# Shaping a nanobody interface against BauB

A glutamate sits in a short loop of BauB, a bacterial beta-alanine degradation protein. The loop links two strands and offers a binder a mixture of charged groups, backbone hydrogen-bonding groups and hydrophobic side chains. We follow a nanobody (VHH) modelled against this surface. All structures and binding outcomes here are computed, and none is measured in a laboratory.

Target sequence: MQRNKAKSEVQVDNQQVRITKYIFQPDDETGMHKHEYDYVITPIIGGNILLIDAKENKNDAILIASESYFRRAGVEHNVINKSSKVLIFVEIELKK

Starting nanobody: EVQLVESGGGLVQAGGSLRLSCVASGIDLSYDNLAWYRQPPGNERDWVATIGVLSTKYADSVKGRFTVSRDNAKNTLYLQMNSLEPEDTATYYCWDMADDIWGQGTLVTVSS

Co-folded model of the target and the binder:
Amino acid sequence: MQRNKAKSEVQVDNQQVRITKYIFQPDDETGMHKHEYDYVITPIIGGNILLIDAKENKNDAILIASESYFRRAGVEHNVINKSSKVLIFVEIELKK
Amino acid sequence: EVQLVESGGGLVQAGGSLRLSCVASGIDLSYDNLAWYRQPPGNERDWVATIGVLSTKYADSVKGRFTVSRDNAKNTLYLQMNSLEPEDTATYYCWDMADDIWGQGTLVTVSS
């Protein structure tokens, strides 16, 4: 099965930060990617996600609207919207 | 070396209580978003609870019975489980969301 990619909208990109809004329809994915910067995720519309790491380990997680969290650089994963509704989060990358 | 180690699991009768601990080494859990997940035998891993700096959230199935807490001085995440039911039988895992690190799990068995 081939999934569609989440839509992305760069909101800010300067020397300090890059801020991107991601919009996932049900079953949309980011594709496997590795984060070069530390980053914050702020869910706008939450839901169940499936996280697949570079070793193909699968872990279910939940994004909760307005509950931001921090992730360190080096995370490599594919993020999939496993809810039946649109899922939206804002990613804030910290360039230093 | 970075690791998370869960403990406190075991066999308990329905209605009983257990307190799980998750101790980190090699990383500082302070201010990280942390979570408990569980995997019932033969099933997928389910979310149990998440703790941030100022908030806690719980799955509906555990609200009012389970309490997540943290002790930053001990670098430890806790899960207090009260009024346990056979459906709570699972291997319980802690997750450091910032570092994307999971523990190895601790088995909880609730007998009727």
């Amino acid at each position: 099965m081939q999934r569609n990619k989440a839509k992305s909208e760069v909101q800010v990109d300067n020397q300090q930060v890059r801020i991107t809004k991601y919009i996932f329809q049900p079953d949309d994915e980011t594709g496997m990617h590795k984060h070069e910067y530390d980053y914050v995720i702020t869910p706008i519309i939450g839901g169940n996600i499936l996280l697949i790491d570079a070793k193909e380990n699968k872990n279910d997680a939940i994004l909760i609207a307005s509950e931001s969290y921090f992730r360190r650089a080096g995370v490599e994963h594919n993020v999939i919207n496993k809810s039946s509704k649109v899922l939206i989060f804002v990613e804030i990358e910290l360039k230093k | 070396e970075v690791q998370l180690v869960e403990s406190g699991g075991g066999l308990v009768q329905a209605g009983g209580s257990l307190r799980l601990s998750c101790v980190a080494s090699g990383i500082d859990l302070s201010y990280d978003n942390l979570a408990w997940y569980r995997q019932p035998p033969g099933n997928e891993r389910d979310w149990v609870a998440t703790i941030g700096v100022l908030s806690t959230k719980y799955a509906d199935s555990v609200k009012g019975r389970f309490t997540v807490s943290r002790d930053n001085a001990k670098n430890t995440l806790y899960l207090q489980m009260n009024s346990l039911e056979p459906e709570d039988t699972a291997t319980y895992y802690c997750w450091d969301m910032a570092d994307d690190i999971w523990g190895q799990g601790t088995l909880v068995t609730v007998s009727s």

Numbering is sequential along each chain and follows no antibody scheme. The glutamate is target Glu67, and the site spans target Asn59 to Arg72, together with Leu51. At the start, the binder's CDR2 loop meets target Ile64 and Glu67, its CDR1 and CDR3 face Tyr69 to Arg72, and its framework lies along Asn59 to Ile62.

Each variant is made from, and compared with, the best design so far, which we call the parent sequence. All replacements are in the binder.

## Asp32Gln and Asp100His

With Asp32Gln in CDR1 and Asp100His in CDR3, predicted binding deteriorates relative to the parent sequence. In the parent, binder Asp32 forms a salt bridge with target Arg72, while Asp100 lies against target Arg71 and pairs with its charge. The variant cannot be placed reliably on the target. Removing negative charge opposite the arginines is a plausible cause, though the replacements cannot be judged separately. Neither is kept.

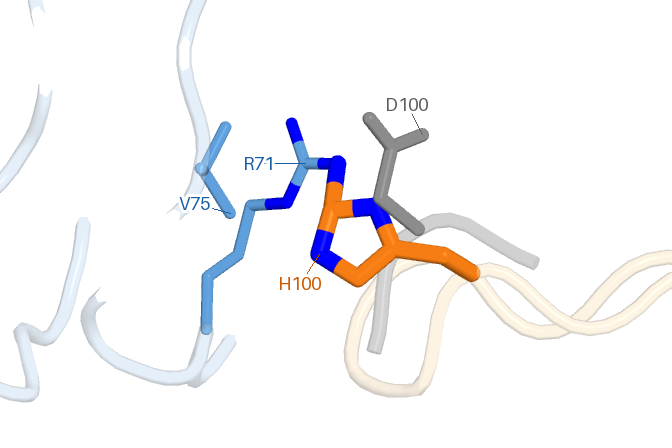
Asp100His near target Arg71 and Val75, with the old side chain in gray, the new one in orange and target residues in blue. Only one of the repeated predictions is pictured each time, with dashes for its possible hydrogen bonds; the text counts only contacts that most of the models share.

## Asp32Trp, Lys57Asn and Ala98Gln

In terms of predicted binding, combining Asp32Trp, Lys57Asn and Ala98Gln is a step backward. The variant removes the acid paired with target Arg72 and shortens the CDR2 side chain resting on target Ile64 and Glu67. It also enlarges a CDR3 alanine that touches target Phe70 and bonds, backbone to backbone, with Arg72. No dependable complex emerges to show which change matters, and the parent stands.

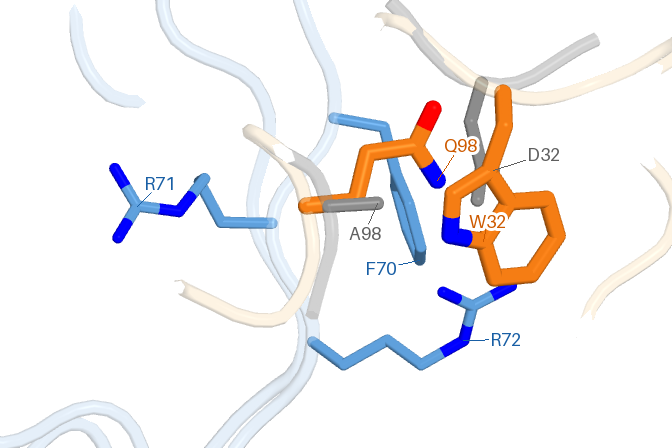
Ala98Gln and Asp32Trp near target Phe70, Arg71 and Arg72, with the variant laid onto the earlier design's pose.

## Asn33Gln, Ser55Gln and Asp99Glu

The Asn33Gln, Ser55Gln and Asp99Glu variant's predicted grip on the target is far tighter than before. In CDR1, Gln33 keeps asparagine's contact with target Tyr69 and adds hydrogen bonds to the backbone of Glu67 and Ser68. In CDR2, the old serine hydrogen-bonds to target Glu67. Its successor, Gln55, lies against target Ile64 and Glu67, bonds to Ser66 and the Ala65 backbone, and holds Glu67 through its own backbone. In CDR3, Glu99 preserves the salt bridge to target Arg72.

The nanobody also shifts, bringing the backbone of its Val53 and Leu54 into hydrogen bonds with target Glu67. Binder Tyr37 loses contact with target Ala61 and Ile62, but binder Glu44 escapes the like charge of target Asp60. Longer amides probably suit the target loop because they can reach its backbone, although no single replacement can take the credit. All three are carried forward.

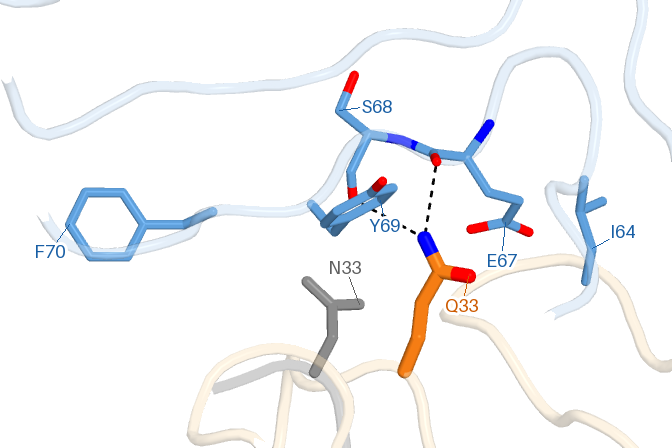
Asn33Gln with target Ile64, Glu67, Ser68, Tyr69 and Phe70.

## Leu54Lys and Ala98Trp

With Leu54Lys and Ala98Trp, computed binding deteriorates sharply. Binder position 54 keeps its backbone hydrogen bond to target Glu67, but the lysine gains no salt bridge. Where Ala98 only grazes target Phe70 and Arg71, tryptophan presses against Tyr69 and Phe70, and binder Gln33 loses its contact with Tyr69. The large ring may intrude on existing packing. Both replacements are dropped.

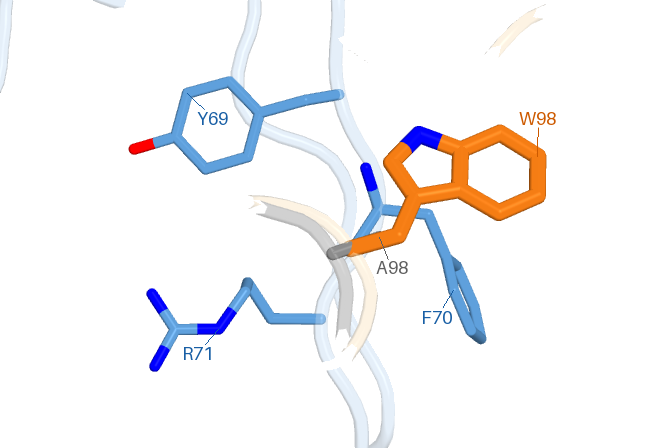
Ala98Trp beside target Tyr69, Phe70 and Arg71.

## Gln55Glu and Glu99Asp

For predicted binding, Gln55Glu with Glu99Asp is a large step backward from the parent sequence, which we retain. Binder Asp99 still pairs with target Arg72. Binder Glu55 keeps its contact with target Ile64 and its backbone bond to Glu67, but loses the packing against Glu67 and the bonds to Ala65 and Ser66. Glutamate has nearly glutamine's shape, yet its carboxylate cannot donate a hydrogen bond and may be repelled by target Glu67. This probably contributes to the loss.

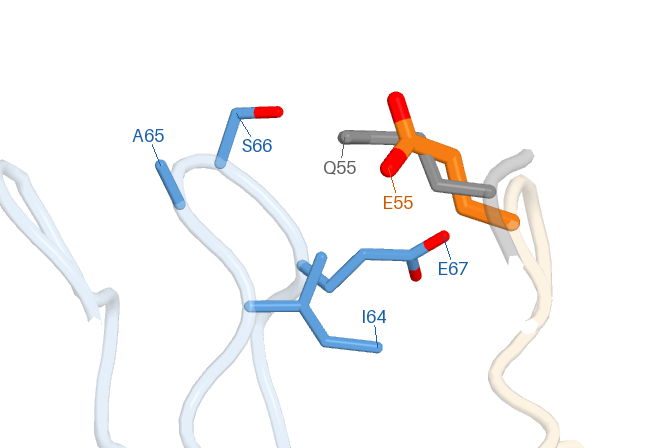
Gln55Glu with target Ile64, Ala65, Ser66 and Glu67.

## Leu54Tyr and Lys57Arg

The Leu54Tyr and Lys57Arg variant is expected to grip the target more tightly than before. Binder Tyr54 keeps the backbone bond to target Glu67 and now also rests against that residue. Arg57 covers target Ile62 as well as Ile64, whereas lysine reaches only Ile64, and binder Tyr37 gains contact with target Asn59. The flat ring and guanidinium group plausibly offer broader packing surfaces. Both replacements join the parent sequence.

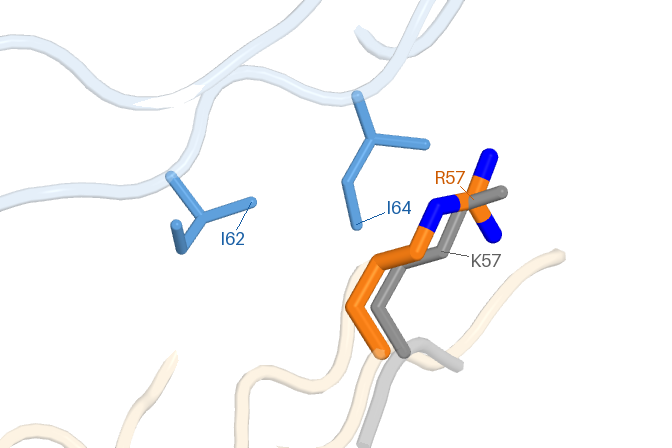
Lys57Arg beside target Ile62 and Ile64.

## Arg57Leu

Arg57Leu weakens predicted binding relative to the parent sequence. Leucine still touches target Ile64 but misses Ile62, and binder Tyr37 parts from target Asn59. A hydrophobic residue might seem the natural partner for isoleucines, but reach appears to matter more here. Arg57 stays.

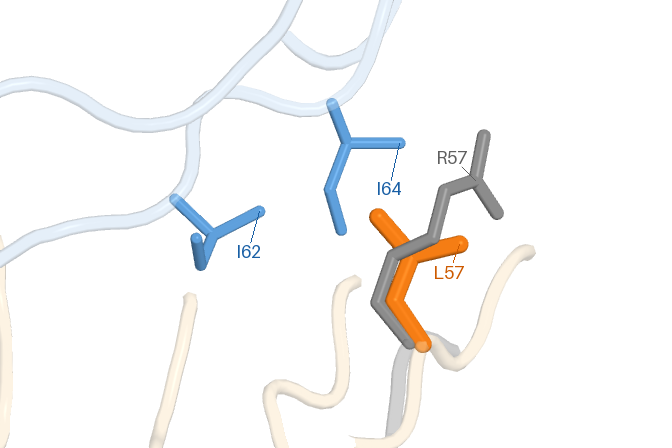
Arg57Leu beside target Ile62 and Ile64.

## Val53Phe and Ala98Thr

In terms of modelled binding, Val53Phe with Ala98Thr is a major setback. Binder Phe53 merely repeats valine's backbone bond to target Glu67. Thr98 trades alanine's glancing contacts for a main-chain hydrogen bond with target Phe70, and binder Asp100 settles against target Arg71. However, binder Gln33 moves its packing from target Tyr69 to Glu67, binder Tyr37 leaves target Asn59, and binder Gln55 loses its bond to target Ala65. The wider disturbance seems to outweigh the local gains, and the parent remains.

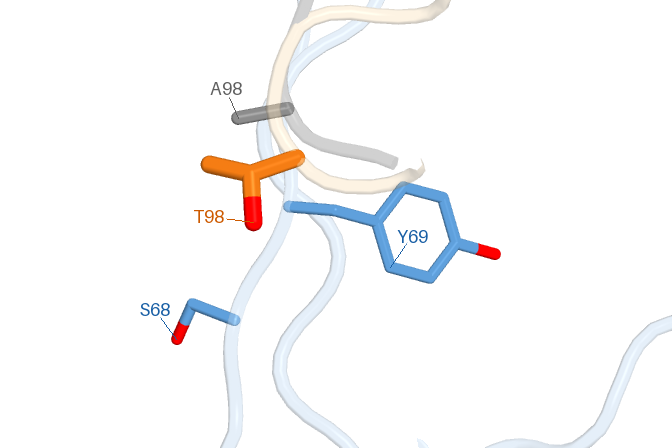
Ala98Thr near target Ser68 and Tyr69, with the old binder laid onto the new pose.

## Ala98Ser

The Ala98Ser variant's computed hold on the target is tighter than before. Alanine only brushes target Phe70, Arg71 and Arg72. Serine hydrogen-bonds to the Phe70 backbone through its hydroxyl and to Arg71 through its own backbone, while binder Gln33 gains packing against target Glu67. The likely advantage is a polar group that adds very little bulk. Ser98 is carried forward.

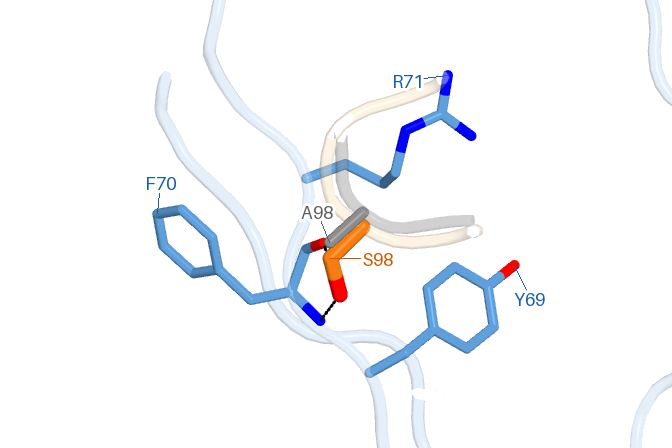
Ala98Ser beside target Tyr69, Phe70 and Arg71.

## Glu99Asp

With Glu99Asp alone, predicted binding deteriorates. The charge is the same, but the side chain is one methylene shorter and here has no lasting contact with target Arg72. Neighbouring binder Ser98 also loses its bond to the target Phe70 backbone. Since aspartate does reach Arg72 in earlier designs, the cost may lie in how this stretch of CDR3 settles as a whole. Glu99 is retained.

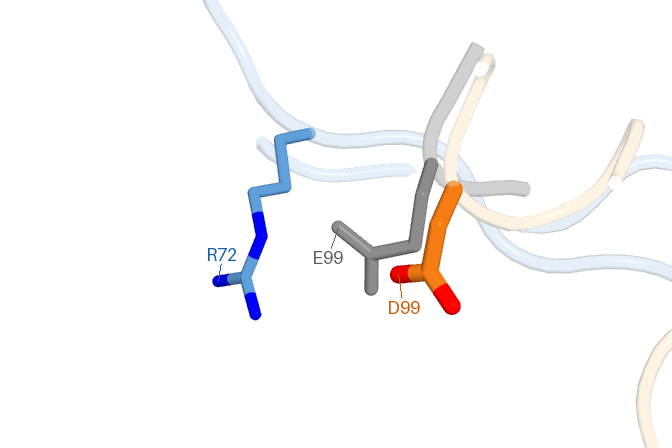
Glu99Asp with target Arg72.

## Met97Tyr and Ser98Trp

Met97Tyr with Ser98Trp is a long step backward in predicted binding. In the parent, binder Met97 rests on target Tyr69, Ser98 bonds to the target Phe70 backbone, and both hold target Arg71 through their main chains. The variant has no trustworthy bound arrangement, so crowding by adjacent aromatic rings is only an inference. We keep the parent.

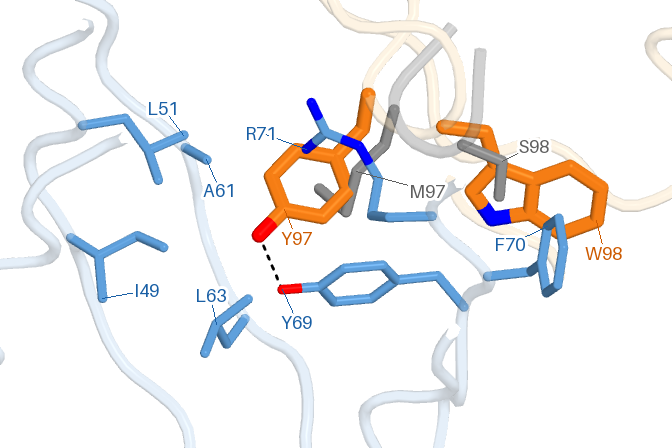
Met97Tyr and Ser98Trp among target residues including Leu51, Ala61, Tyr69, Phe70 and Arg71.

## Gln33Tyr and Trp95Thr

The Gln33Tyr and Trp95Thr variant's modelled grip is far looser than before. Binder Tyr33 lies against target Ile64, Glu67 and Tyr69 and bonds to the Ile64 backbone, but forfeits glutamine's bonds to the Glu67 and Ser68 backbone. In CDR3, Thr95 loses tryptophan's contact with target Ala61, and binder Trp102 comes away from target Asn59. Either the altered bonding or the thinner packing could be responsible. Neither replacement is kept.

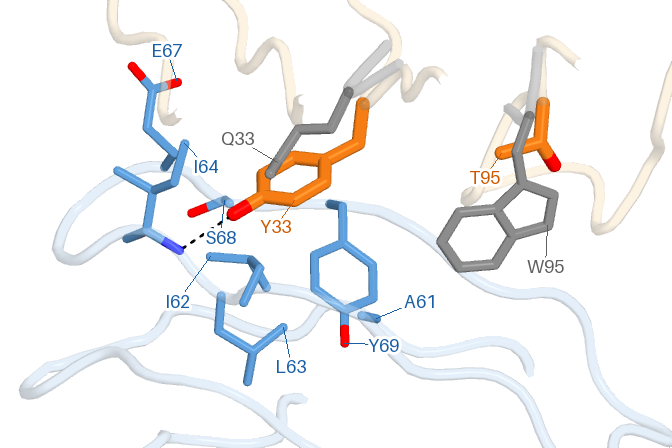
Gln33Tyr and Trp95Thr with target Ala61 to Ile64 and Glu67 to Tyr69.

## Val53Thr

With Val53Thr, predicted binding is essentially unchanged. Both residues bond to target Glu67 through the backbone, so exchanging a methyl for a hydroxyl in a similarly shaped side chain probably matters little. The parent keeps Val53.

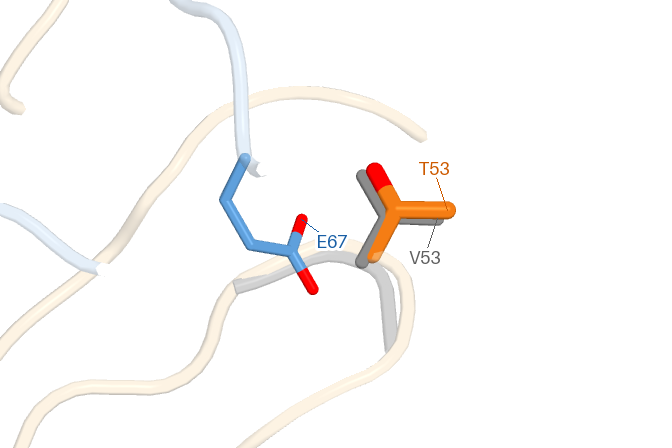
Val53Thr with target Glu67.

## Thr50Ile, Val53Tyr and Ser98Glu

In terms of computed binding, the Thr50Ile, Val53Tyr and Ser98Glu variant falls far behind the parent sequence. In the parent, binder Thr50 skims target Ile64 and Ile62, binder Val53 offers its backbone to target Glu67, and binder Ser98 bonds to target Phe70 and Arg71. The variant's position on the target is uncertain. Glutamate may be too large for serine's place, but the CDR2 replacements could also contribute. All three are discarded.

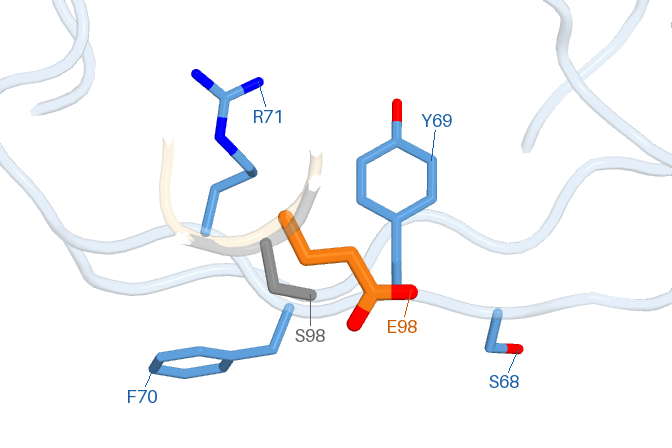
Ser98Glu near target Ser68, Tyr69, Phe70 and Arg71.

## Gln55Ile

The Gln55Ile variant is predicted to hold the target more loosely than before. Isoleucine preserves the packing against target Ile64 and Glu67 and the backbone bond to Glu67, but its side chain cannot hydrogen-bond to Ala65 or Ser66. Binder Arg57 also loses target Ile62. Together with the Glu55 variant, this suggests that the amide itself matters. Gln55 stays.

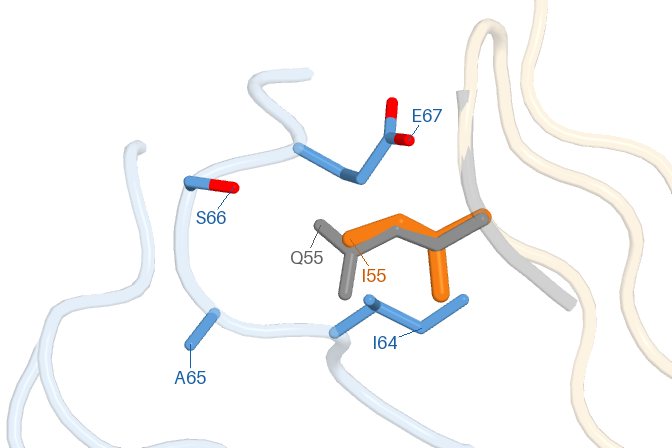
Gln55Ile with target Ile64, Ala65, Ser66 and Glu67.

## Gly52Ser and Ser98Thr

With Gly52Ser and Ser98Thr, expected binding deteriorates greatly. In the parent, binder Gly52 lies just within reach of target Ile64 and Glu67, and Ser98 bonds to the target Phe70 backbone. Serine may crowd or stiffen CDR2, and threonine's extra methyl may fit poorly in CDR3, but there is no reliable complex to decide between them. The parent is unchanged.

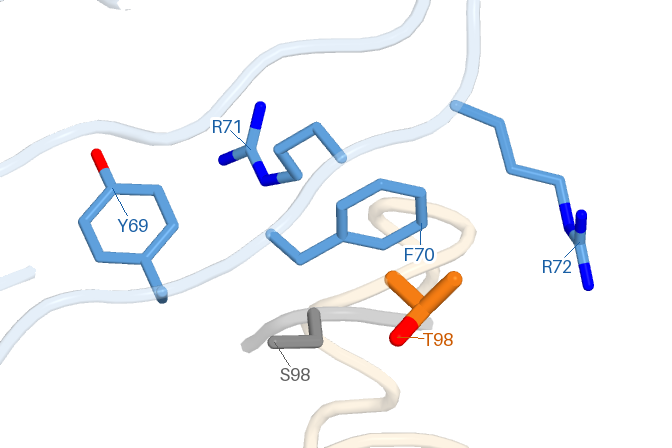
Ser98Thr near target Tyr69, Phe70, Arg71 and Arg72.

## Leu29Ile and Glu99Tyr

For predicted binding, Leu29Ile with Glu99Tyr is neither a clear gain nor a clear loss. Binder position 29, in CDR1, makes no stable target contact with either side chain. Tyr99 gives up the salt bridge and only grazes target Arg72. The contacts do not explain why this costs so little, but the result suggests that the bridge is dispensable. Neither replacement is adopted.

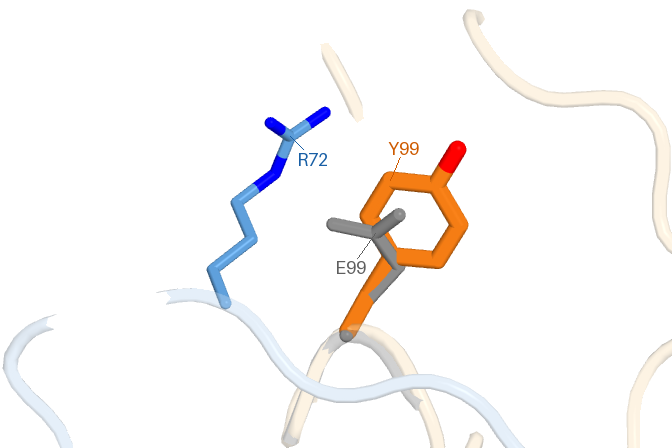
Glu99Tyr with target Arg72.

## The resulting design

The best design overall carries Asn33Gln, Leu54Tyr, Ser55Gln, Lys57Arg, Ala98Ser and Asp99Glu. It is predicted to bind far better than the starting nanobody, and its interface is modelled with confidence.

Final sequence: EVQLVESGGGLVQAGGSLRLSCVASGIDLSYDQLAWYRQPPGNERDWVATIGVYQTRYADSVKGRFTVSRDNAKNTLYLQMNSLEPEDTATYYCWDMSEDIWGQGTLVTVSS

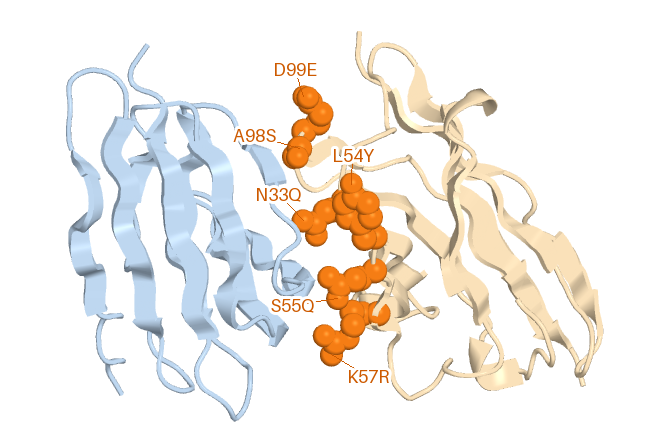
The whole final complex, with the target in pale blue, the binder in pale orange and side chains that differ from the start as orange spheres.

## What BauB wants from a binder

Around target Glu67, the predictions favor long, neutral amides at binder positions 33 and 55, which bond to the target loop's backbone. The binder's own backbone at 53 to 55 holds Glu67, with Tyr54 packed alongside. Position 57 suits a long side chain such as arginine, spanning target Ile62 and Ile64. Binder Tyr37, Trp47, Trp95 and Trp102 provide aromatic cover for target Asn59 to Ile62.

Along target Tyr69 to Arg72, the favored CDR3 has methionine at 97 for packing, a small hydroxyl-bearing serine at 98, and aspartate at 100 opposite target Arg71. At binder position 99, glutamate is preferred to aspartate, although tyrosine appears tolerated.

The predictions argue against an acidic or purely hydrophobic residue at binder position 55 and a shorter one at 57. They also discourage anything larger than serine at 98, although each such replacement here comes paired with other changes.